The target is an antibiotic biosynthesis monooxygenase from Solibacillus, possibly a single domain of it, and the binder is a 78-residue minibinder. Every structure and outcome here is a computational prediction, with no experimental check behind it.

Target sequence: MFTVTNRICVKKGFGHKMAPAFIASKSLLNWDGFNKVEVNVCTQPEDHDEMNIMSYWDTLEQFESWRISDDFKAIHSRQASGSGESPVISNRVVISEIAGVLAK

Starting design: SELTRQAELLVGAFKTMIEIKGGAARRRPKRQLRRLKRMLRKLRAAEGQGFSPALTRAAEKLLAESEYIVEAEFGPYM

Predicted structure:
Amino acid sequence: MFTVTNRICVKKGFGHKMAPAFIASKSLLNWDGFNKVEVNVCTQPEDHDEMNIMSYWDTLEQFESWRISDDFKAIHSRQASGSGESPVISNRVVISEIAGVLAK
Amino acid sequence: SELTRQAELLVGAFKTMIEIKGGAARRRPKRQLRRLKRMLRKLRAAEGQGFSPALTRAAEKLLAESEYIVEAEFGPYM
């Protein structure tokens, strides 16, 4: 199992405000290999907030299939045409394999 | 109910979208937020009575439309 984490720096105050938007769409729930998404917010920095949009996938191939899908491409096309100012400062995608779990 | 929780989540997402956007770009999200708030009130009022098929269909249509708009705005960051 793999995690795909988009680590996003956003304008101060927007971390918790943006979190609902990343779990509002249910379309990913129907995608093979998708397990869950978690949104983590760090407010410790004084001049920005940090967000981790962490998705859990059975395989990287299944994640990649979603990222190249017609559904995903249609989303990109719509955003490119309607862009206003964004609270996003920067982002970095980190892909990891889950090596172990200790849970209650 | 799941419909009620989803409506609440979408209200939050549209409030954030409106805060992000400026000028005329806020008109469409503001209209959608008003529709979502009205639907949420109907869902909460009917929670103890069960949802009629008509209410369920109207809610599902509005929520699906709202999810599509959220996907367009935030999906590339997933």
């Amino acid at each position: 199992m793999f995690t795909v984490t988009n680590r996003i720096c956003v304008k101060k105050g927007f971390g918790h405000k943006m979190a609902p938007a990343f779990i509002a769409s249910k379309s990913l729930l129907n995608w093979d290999g998708f397990n869950k998404v978690e949104v983590n917010v760090c407010t410790q920095p004084e001049d920005h907030d940090e967000m981790n949009i962490m998705s859990y996938w059975d395989t990287l191939e299944q994640f990649e299939s979603w990222r190249i899908s017609d559904d995903f491409k249609a989303i990109h096309s719509r955003q490119a045409s309607g862009s206003g100012e964004s609270p996003v400062i920067s982002n970095r995608v980190v892909i990891s394999e889950i090596a172990g779990v200790l849970a209650k | 109910s799941e419909l009620t929780r989803q409506a609440e989540l979408l209200v939050g997402a549209f409030k954030t979208m409106i805060e992000i956007k400026g000028g005329a770009a806020r008109r469409r999200p503001k209209r959608q937020l008003r529709r979502l708030k009205r639907m949420l009130r109907k869902l909460r009022a009917a929670e103890g009575q069960g949802f009629s098929p008509a209410l369920t269909r109207a809610a599902e249509k509005l929520l699906a439309e709202s999810e599509y708009i959220v996907e367009a705005e935030f999906g590339p960051y997933m």

The binder meets the target with its first and third helices. Along helix 1, L9, L10, A13, T16 and I20 lie against a largely nonpolar stretch of the target from F14 to A24, while E2 and E19 form salt bridges with target K26 and K17. On helix 3, E71 hydrogen-bonds to target S25 and S27, and Y68 to target R78. Near the binder's C-terminus, F74, Y77 and M78 gather around target F22, with Y77 reaching the target's strands at N6 and I8.

## Variant 1

E67W/E71D sharply decreases predicted affinity. Both helix 3 glutamates lie against target S25 in the starting design. Aspartate may be too short to keep E71's hydrogen bonds, and tryptophan is bulky for this polar loop, but the variant cannot be placed reliably enough to check either idea.

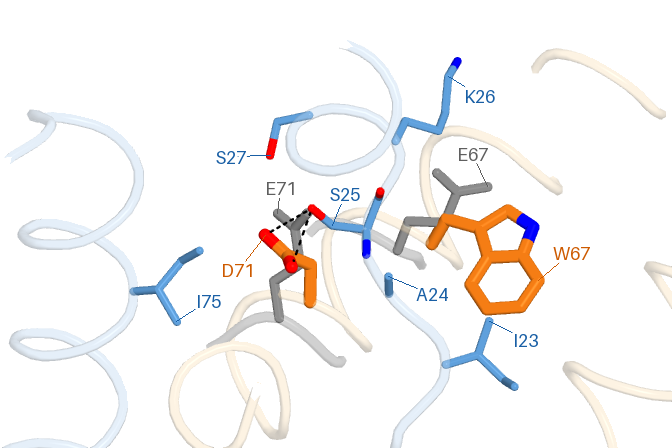
E71D and E67W near target S25, K26, S27 and I75, with old side chains in gray, new ones in orange and target residues in blue. In every panel, a dashed line is a polar contact in that particular model; the text follows the consensus of the predictions, so the two can differ.

## Variant 2

I20W/A72I is predicted to bind much more weakly. Binder I20 touches target F14 and P87, and A72 sits against target R78. Both replacements are larger, so crowding is possible, though the model settles on no binding mode.

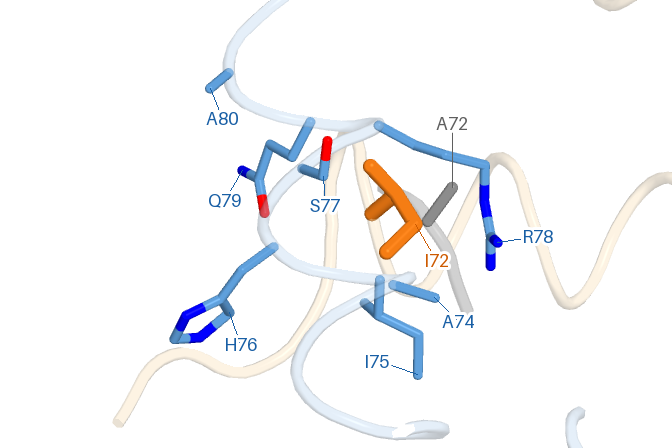
A72I beside target I75, R78 and Q79, with the variant overlaid on the earlier design's pose.

## Variant 3

Y68T/G75P/P76L ranks lower than the starting design, and its placement is uncertain. Threonine probably cannot reach target R78 as Y68 does. The other substitutions shift a proline one position earlier, which may distort the end of helix 3 where it meets target I75, H76 and Q79.

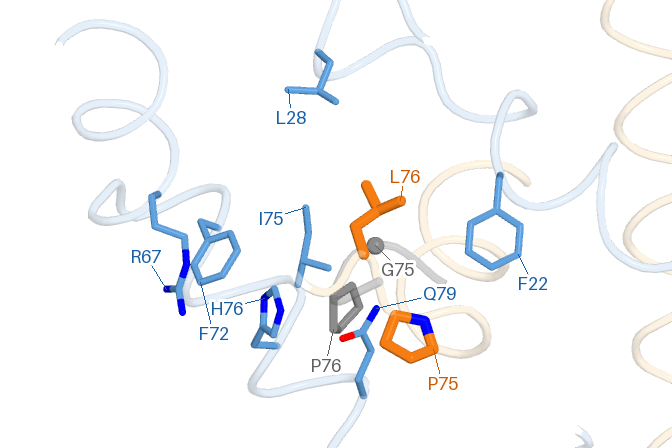
P76L and G75P near target F72, I75, H76 and Q79.

## Variant 4

With E19F/I20L/A72L, predicted binding is greatly reduced. Phenylalanine cannot keep E19's salt bridge to target K17, and the leucines alter side chains facing target F14, P87 and R78. Without a dependable pose, the loss cannot be assigned to any one of them.

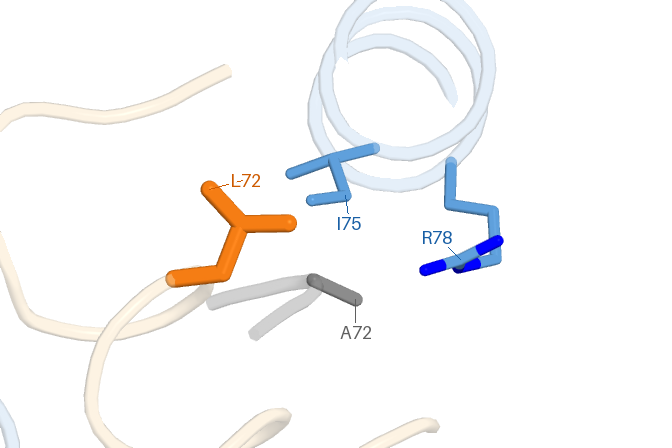
A72L next to target I75 and R78, with the variant overlaid on the earlier design's pose.

## Variant 5

L9I/L10M/I20Y sharply increases predicted affinity and becomes the parent sequence. Binder I9 and M10 touch the same residues as the leucines they replace. Y20 keeps target F14 and P87 and extends to E85 and S86, while the backbone of nearby binder G22 gains a hydrogen bond to target E85.

Binder T16 also gains contact with target F14, and E71 a salt bridge to target R78. The E2 salt bridge is lost, as are the hydrogen bonds from Q6 to target A24 and Y68 to target R78. Tyrosine's longer reach along the target loop is a plausible source of the gain, although it is not tested alone.

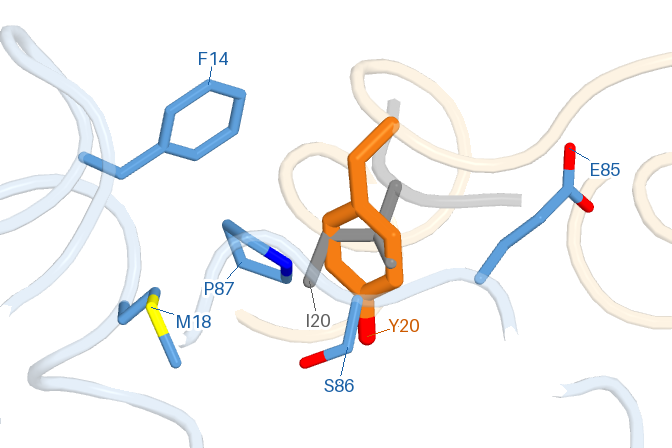
I20Y among target F14, M18, E85, S86 and P87.

## Variant 6

G12W/T16I is predicted to impair binding severely. In the parent, G12 only grazes target K17 and P20, while T16 nestles against target F14, K17 and M18 and hydrogen-bonds to the K17 backbone. Isoleucine lacks the hydroxyl for such a bond, and tryptophan may not fit between the helices. No trustworthy pose emerges to distinguish these explanations.

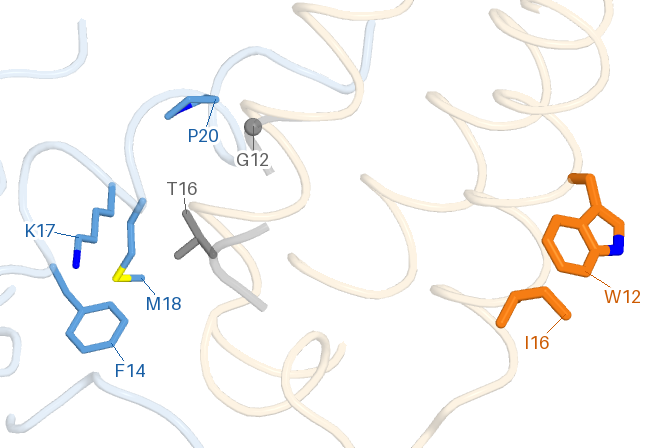
T16I and G12W facing target F14, K17, M18 and P20, with the variant overlaid on the earlier design's pose.

## Variant 7

R27K/P76K ranks higher, and both substitutions pass into the parent sequence. Binder position 27, on helix 2, makes no lasting target contact with either side chain. K76 keeps proline's contact with target Q79 but gives up I75 and H76, and binder A13 now touches target P20. These contacts do not clearly explain the gain; removing proline may let the end of helix 3 settle better.

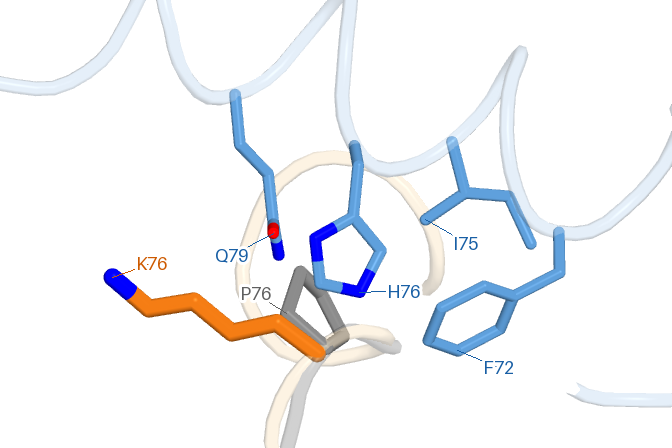
P76K near target F72, I75, H76 and Q79.

## Variant 8

Predicted affinity decreases steeply with Y68D/G75K/Y77M, and the binder's position becomes uncertain. The parent's Y77 lies against target I8, F22, V88 and N91, a mostly hydrophobic site that methionine may fill less well than a ring. The variant also removes the ring facing target R78 and puts a long, charged side chain where glycine skims target F72, I75 and Q79.

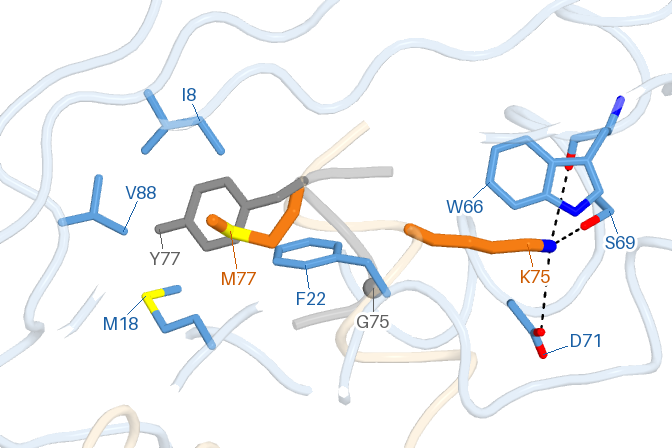
Y77M and G75K with target I8, M18, F22, W66 and V88.

## Variant 9

Q6M/E67D/G75S ranks far lower than the parent. M6 still touches target K26 but loses glutamine's hydrogen bond to it. The shorter D67 hydrogen-bonds to target S25 instead of the K26 backbone. S75 gains a hydrogen bond to target H76, and Y68 regains one to target R78, while A13 loses target P20 and Y77 loses target N91. A looser hold around target K26 may contribute, but such mixed changes do not fully account for the drop.

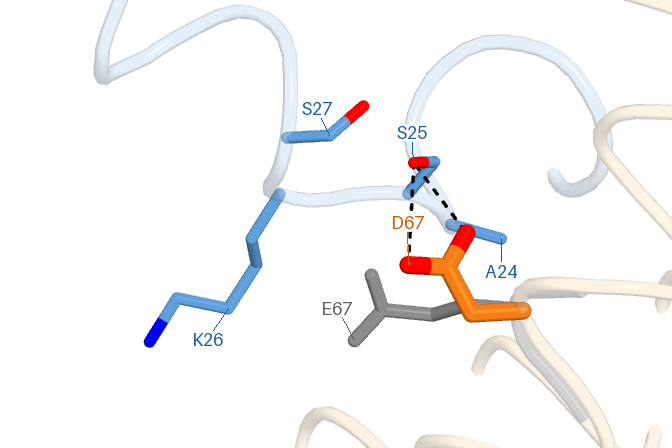
E67D beside target A24, S25, K26 and S27.

## Variant 10

Y20W/K21N is predicted to bind far more weakly. W20 keeps target S86 and P87 but turns toward M18 and V88, leaving F14 and E85. The contact between binder T16 and target F14 disappears, along with G22's hydrogen bond to target E85 and Y77's contact with target N91. Binder position 21 only brushes the target before and after, so the likelier cause is that the larger ring cannot sit as tyrosine does.

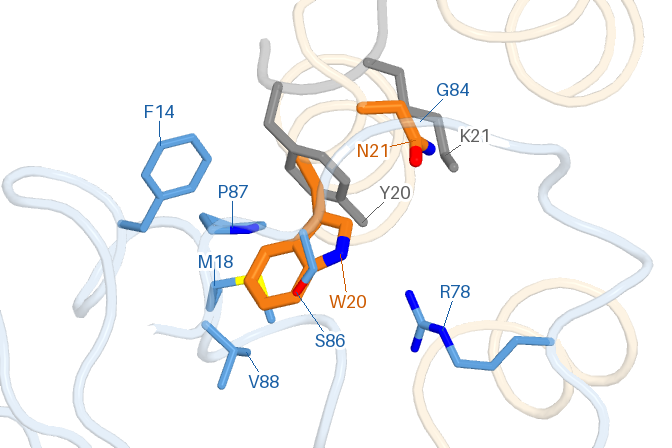
Y20W and K21N near target F14, M18, G84, S86, P87 and V88.

## Variant 11

For I9F/G75S/Y77N, predicted binding is strongly reduced and no convincing complex forms in the model. Asparagine is small and polar for the site that Y77 fills beside target I8, F22 and V88. Phenylalanine may be too large where I9 meets target P20, I23 and A24. G75S appears in a second losing variant, again with other substitutions.

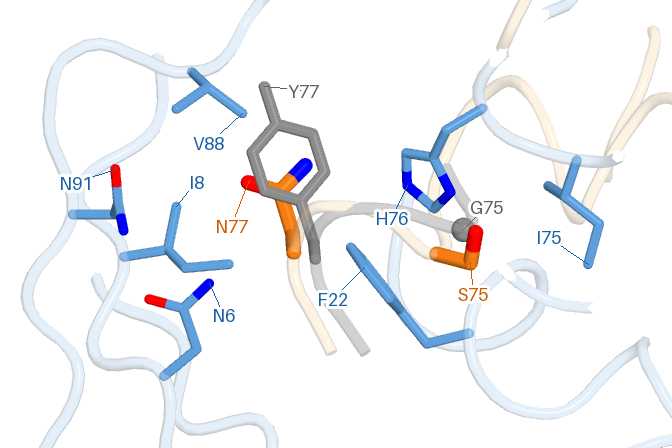
Y77N and G75S near target N6, I8, F22, I75, H76 and V88.

## Variant 12

A13W/T16W/M78D causes a large decrease in predicted affinity. Binder A13 and T16 are small residues held close to the target helix, between F14 and A21, where tryptophans would probably clash. Aspartate brings a charge to M78's hydrophobic site at target F22, V37 and W66. The pose is too uncertain to show which matters most.

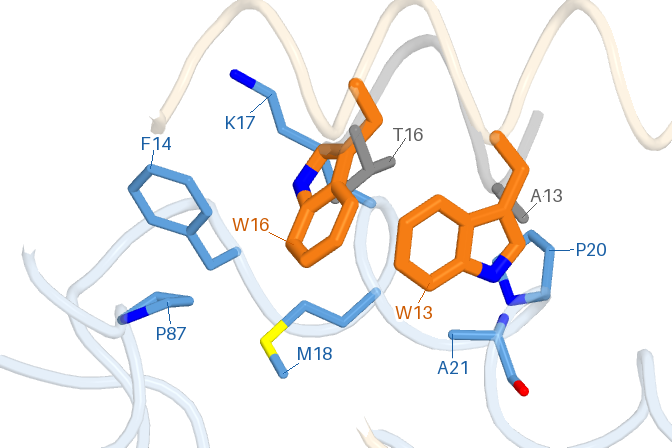
T16W and A13W against target F14, K17, M18, P20 and A21.

## Variant 13

A13V/A25L/P29L is predicted to impair binding. V13 touches target P20 and A21 as alanine does, and binder positions 25 and 29 remain without steady target contacts. Binder K21 gains a hydrogen bond to the target E85 backbone, but I9 loses target P20 and I23, and T16 loses target M18. The branched valine may push helix 1 slightly outward, though the helix 2 substitutions could also act through the binder's fold.

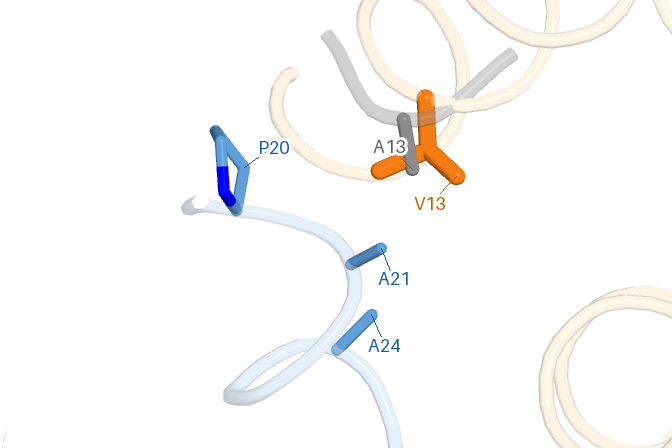
A13V facing target P20, A21 and A24.

## Variant 14

I9Q/M10R/E67M ranks well below the parent and has no well-defined placement. It puts polar side chains against the nonpolar patch of target P20, I23 and A24, and a nonpolar one where E67 hydrogen-bonds to the target K26 backbone. Either mismatch could be costly.

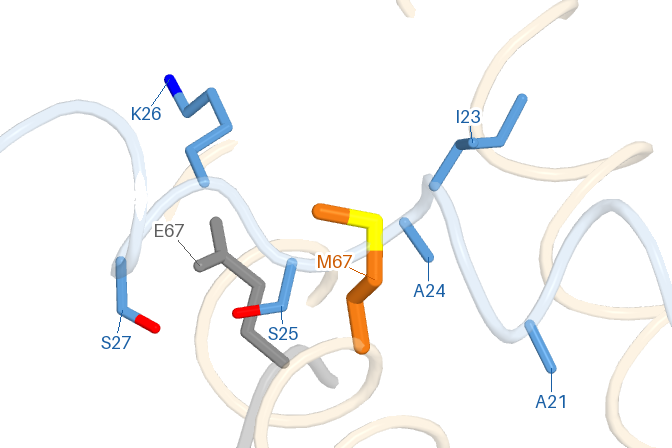
E67M near target A24, S25, K26 and S27, with the variant overlaid on the earlier design's pose.

## Variant 15

I9M/E19K is predicted to bind much more weakly, and the model cannot position it with confidence. Methionine keeps position 9 hydrophobic, whereas E19K replaces the salt-bridge partner of target K17 with a like charge. The charge reversal is the stronger suspect, but it is not isolated.

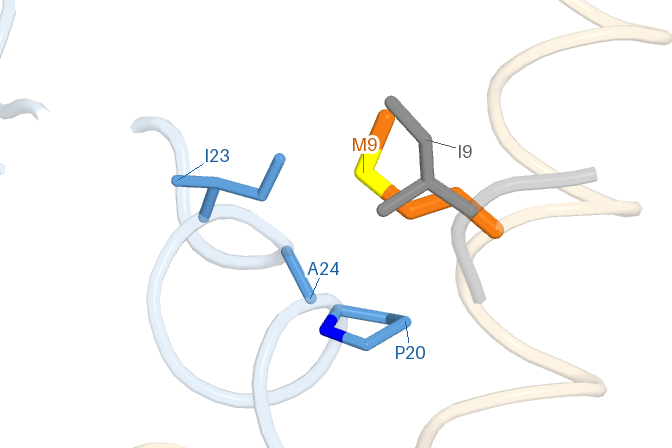
I9M beside target P20, I23 and A24.

## Variant 16

I9L/G12K is predicted to bind more tightly and becomes the parent sequence. The restored L9 covers target P20, I23 and A24, just as isoleucine does. K12 rests against target P20, which glycine hardly reached, while A13 loses that contact. Binder E2 recovers its salt bridge to target K26, and Q6 moves its hydrogen bond from K26 back to the target A24 backbone. Both new residues favor a helix more than those they replace, so a steadier helix 1 may add to the benefit of the new contact.

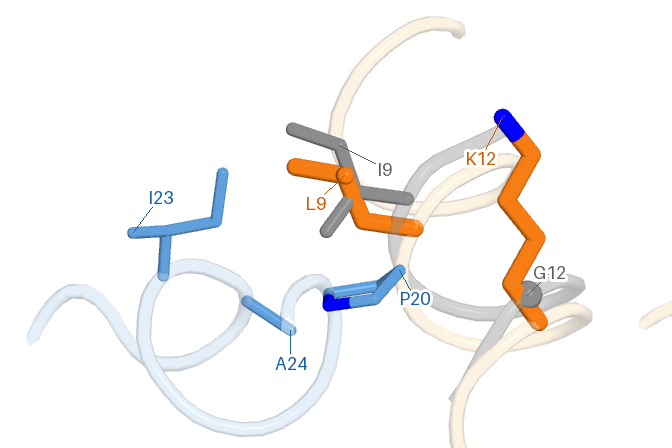
I9L and G12K along target P20, I23 and A24.

## Variant 17

With T56I/V70M, predicted affinity decreases substantially. Binder position 56 has no persistent target contact in either form, and M70 touches target A21 as valine does. The losses appear on helix 1: L9 leaves target A24, Q6 loses its hydrogen bond there, and E2 no longer lies against target K26. The longer methionine may displace the neighboring helix, or T56I may disturb the binder's fold.

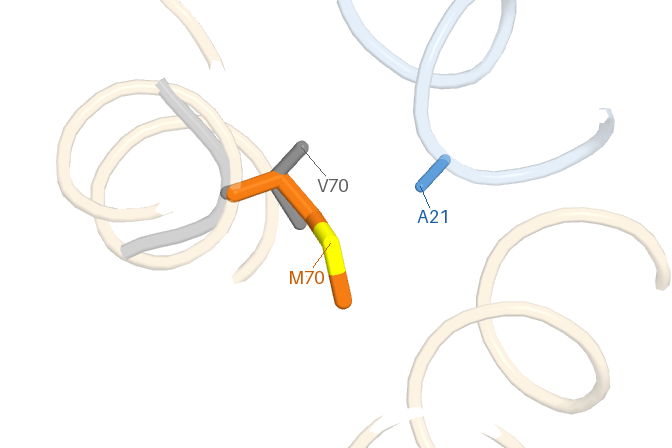
V70M opposite target A21.

## Variant 18

E71R/Y77I is predicted to impair binding greatly, leaving no reliable pose. The parent's E71 hydrogen-bonds to target S25 and S27 and pairs with target R78, which would be expected to repel an arginine. Isoleucine also removes the aromatic ring from the site at target I8, F22 and V88.

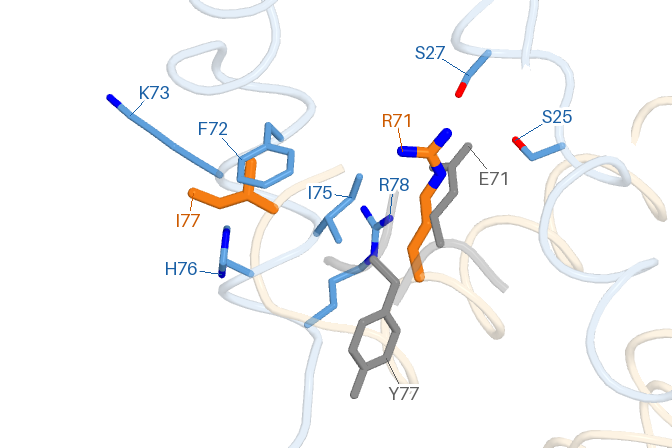
Y77I and E71R with target S25, S27, F72, I75 and R78, with the variant overlaid on the earlier design's pose.

## Variant 19

K21E/E71I ranks far lower than the parent. I71 keeps contact with target I75 but loses the hydrogen bonds to S25 and S27 and the salt bridge to R78. Binder R28 now lies near target R78, a like charge. E21 gives up lysine's faint contact with target E85, perhaps through repulsion, and the hydrogen bonds from binder G22 and Q6 are lost too. New hydrogen bonds from binder E67 to target S25 and the S27 backbone evidently do not compensate.

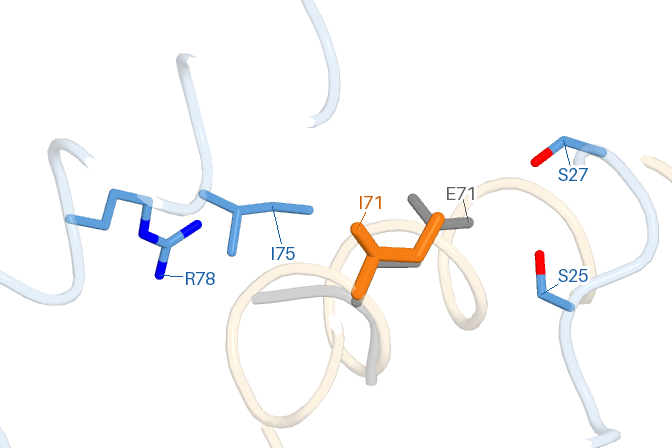
E71I among target S25, S27, I75 and R78.

## The resulting design

Variant 16 is the best design overall. It ranks far higher than the starting design and has a confidently predicted interface. It carries L10M/G12K/I20Y/R27K/P76K, with position 9 back at its original leucine.

Final sequence: SELTRQAELMVKAFKTMIEYKGGAARKRPKRQLRRLKRMLRKLRAAEGQGFSPALTRAAEKLLAESEYIVEAEFGKYM

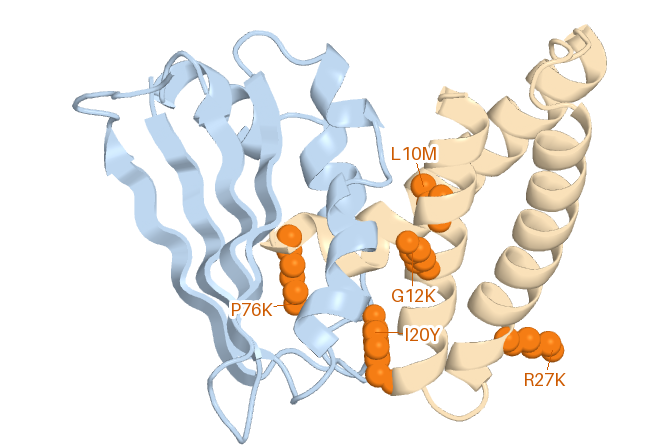
The whole final complex, with the target in pale blue, the binder in pale orange and side chains that differ from the start as orange spheres.

## What the target wants

Because every variant combines substitutions, preferences at single positions are inferences. On helix 1, the predictions favor a close fit to the target's F14 to A24 stretch: leucine or isoleucine at binder position 9, a flexible hydrophobic residue at 10, and the small A13 and T16. Lysine is accommodated at 12, against target P20. Tyrosine is the favored choice at 20, spanning target F14 and the E85 to P87 loop. Glutamates at binder positions 2 and 19 complement target K26 and K17, with Q6 adding a hydrogen bond to the target A24 backbone.

On helix 3, the predictions favor glutamates at 67 and 71 for the polar S25 to S27 segment of the target, with E71 also pairing with target R78. The best design keeps a compact valine at 70, alanine at 72 and glycine at 75, and has lysine in place of proline at 76. Binder F74, Y77 and M78 supply aromatic and hydrophobic side chains around target F22, though F74 is never varied.

The predictions disfavor variants that add bulk at the close contacts, especially tryptophan at binder positions 12, 13, 16 or 20. They also disfavor those that remove or reverse the charges facing target K17 and R78, replace the ring at 77, or bring polar side chains to the hydrophobic sites at 9 and 78.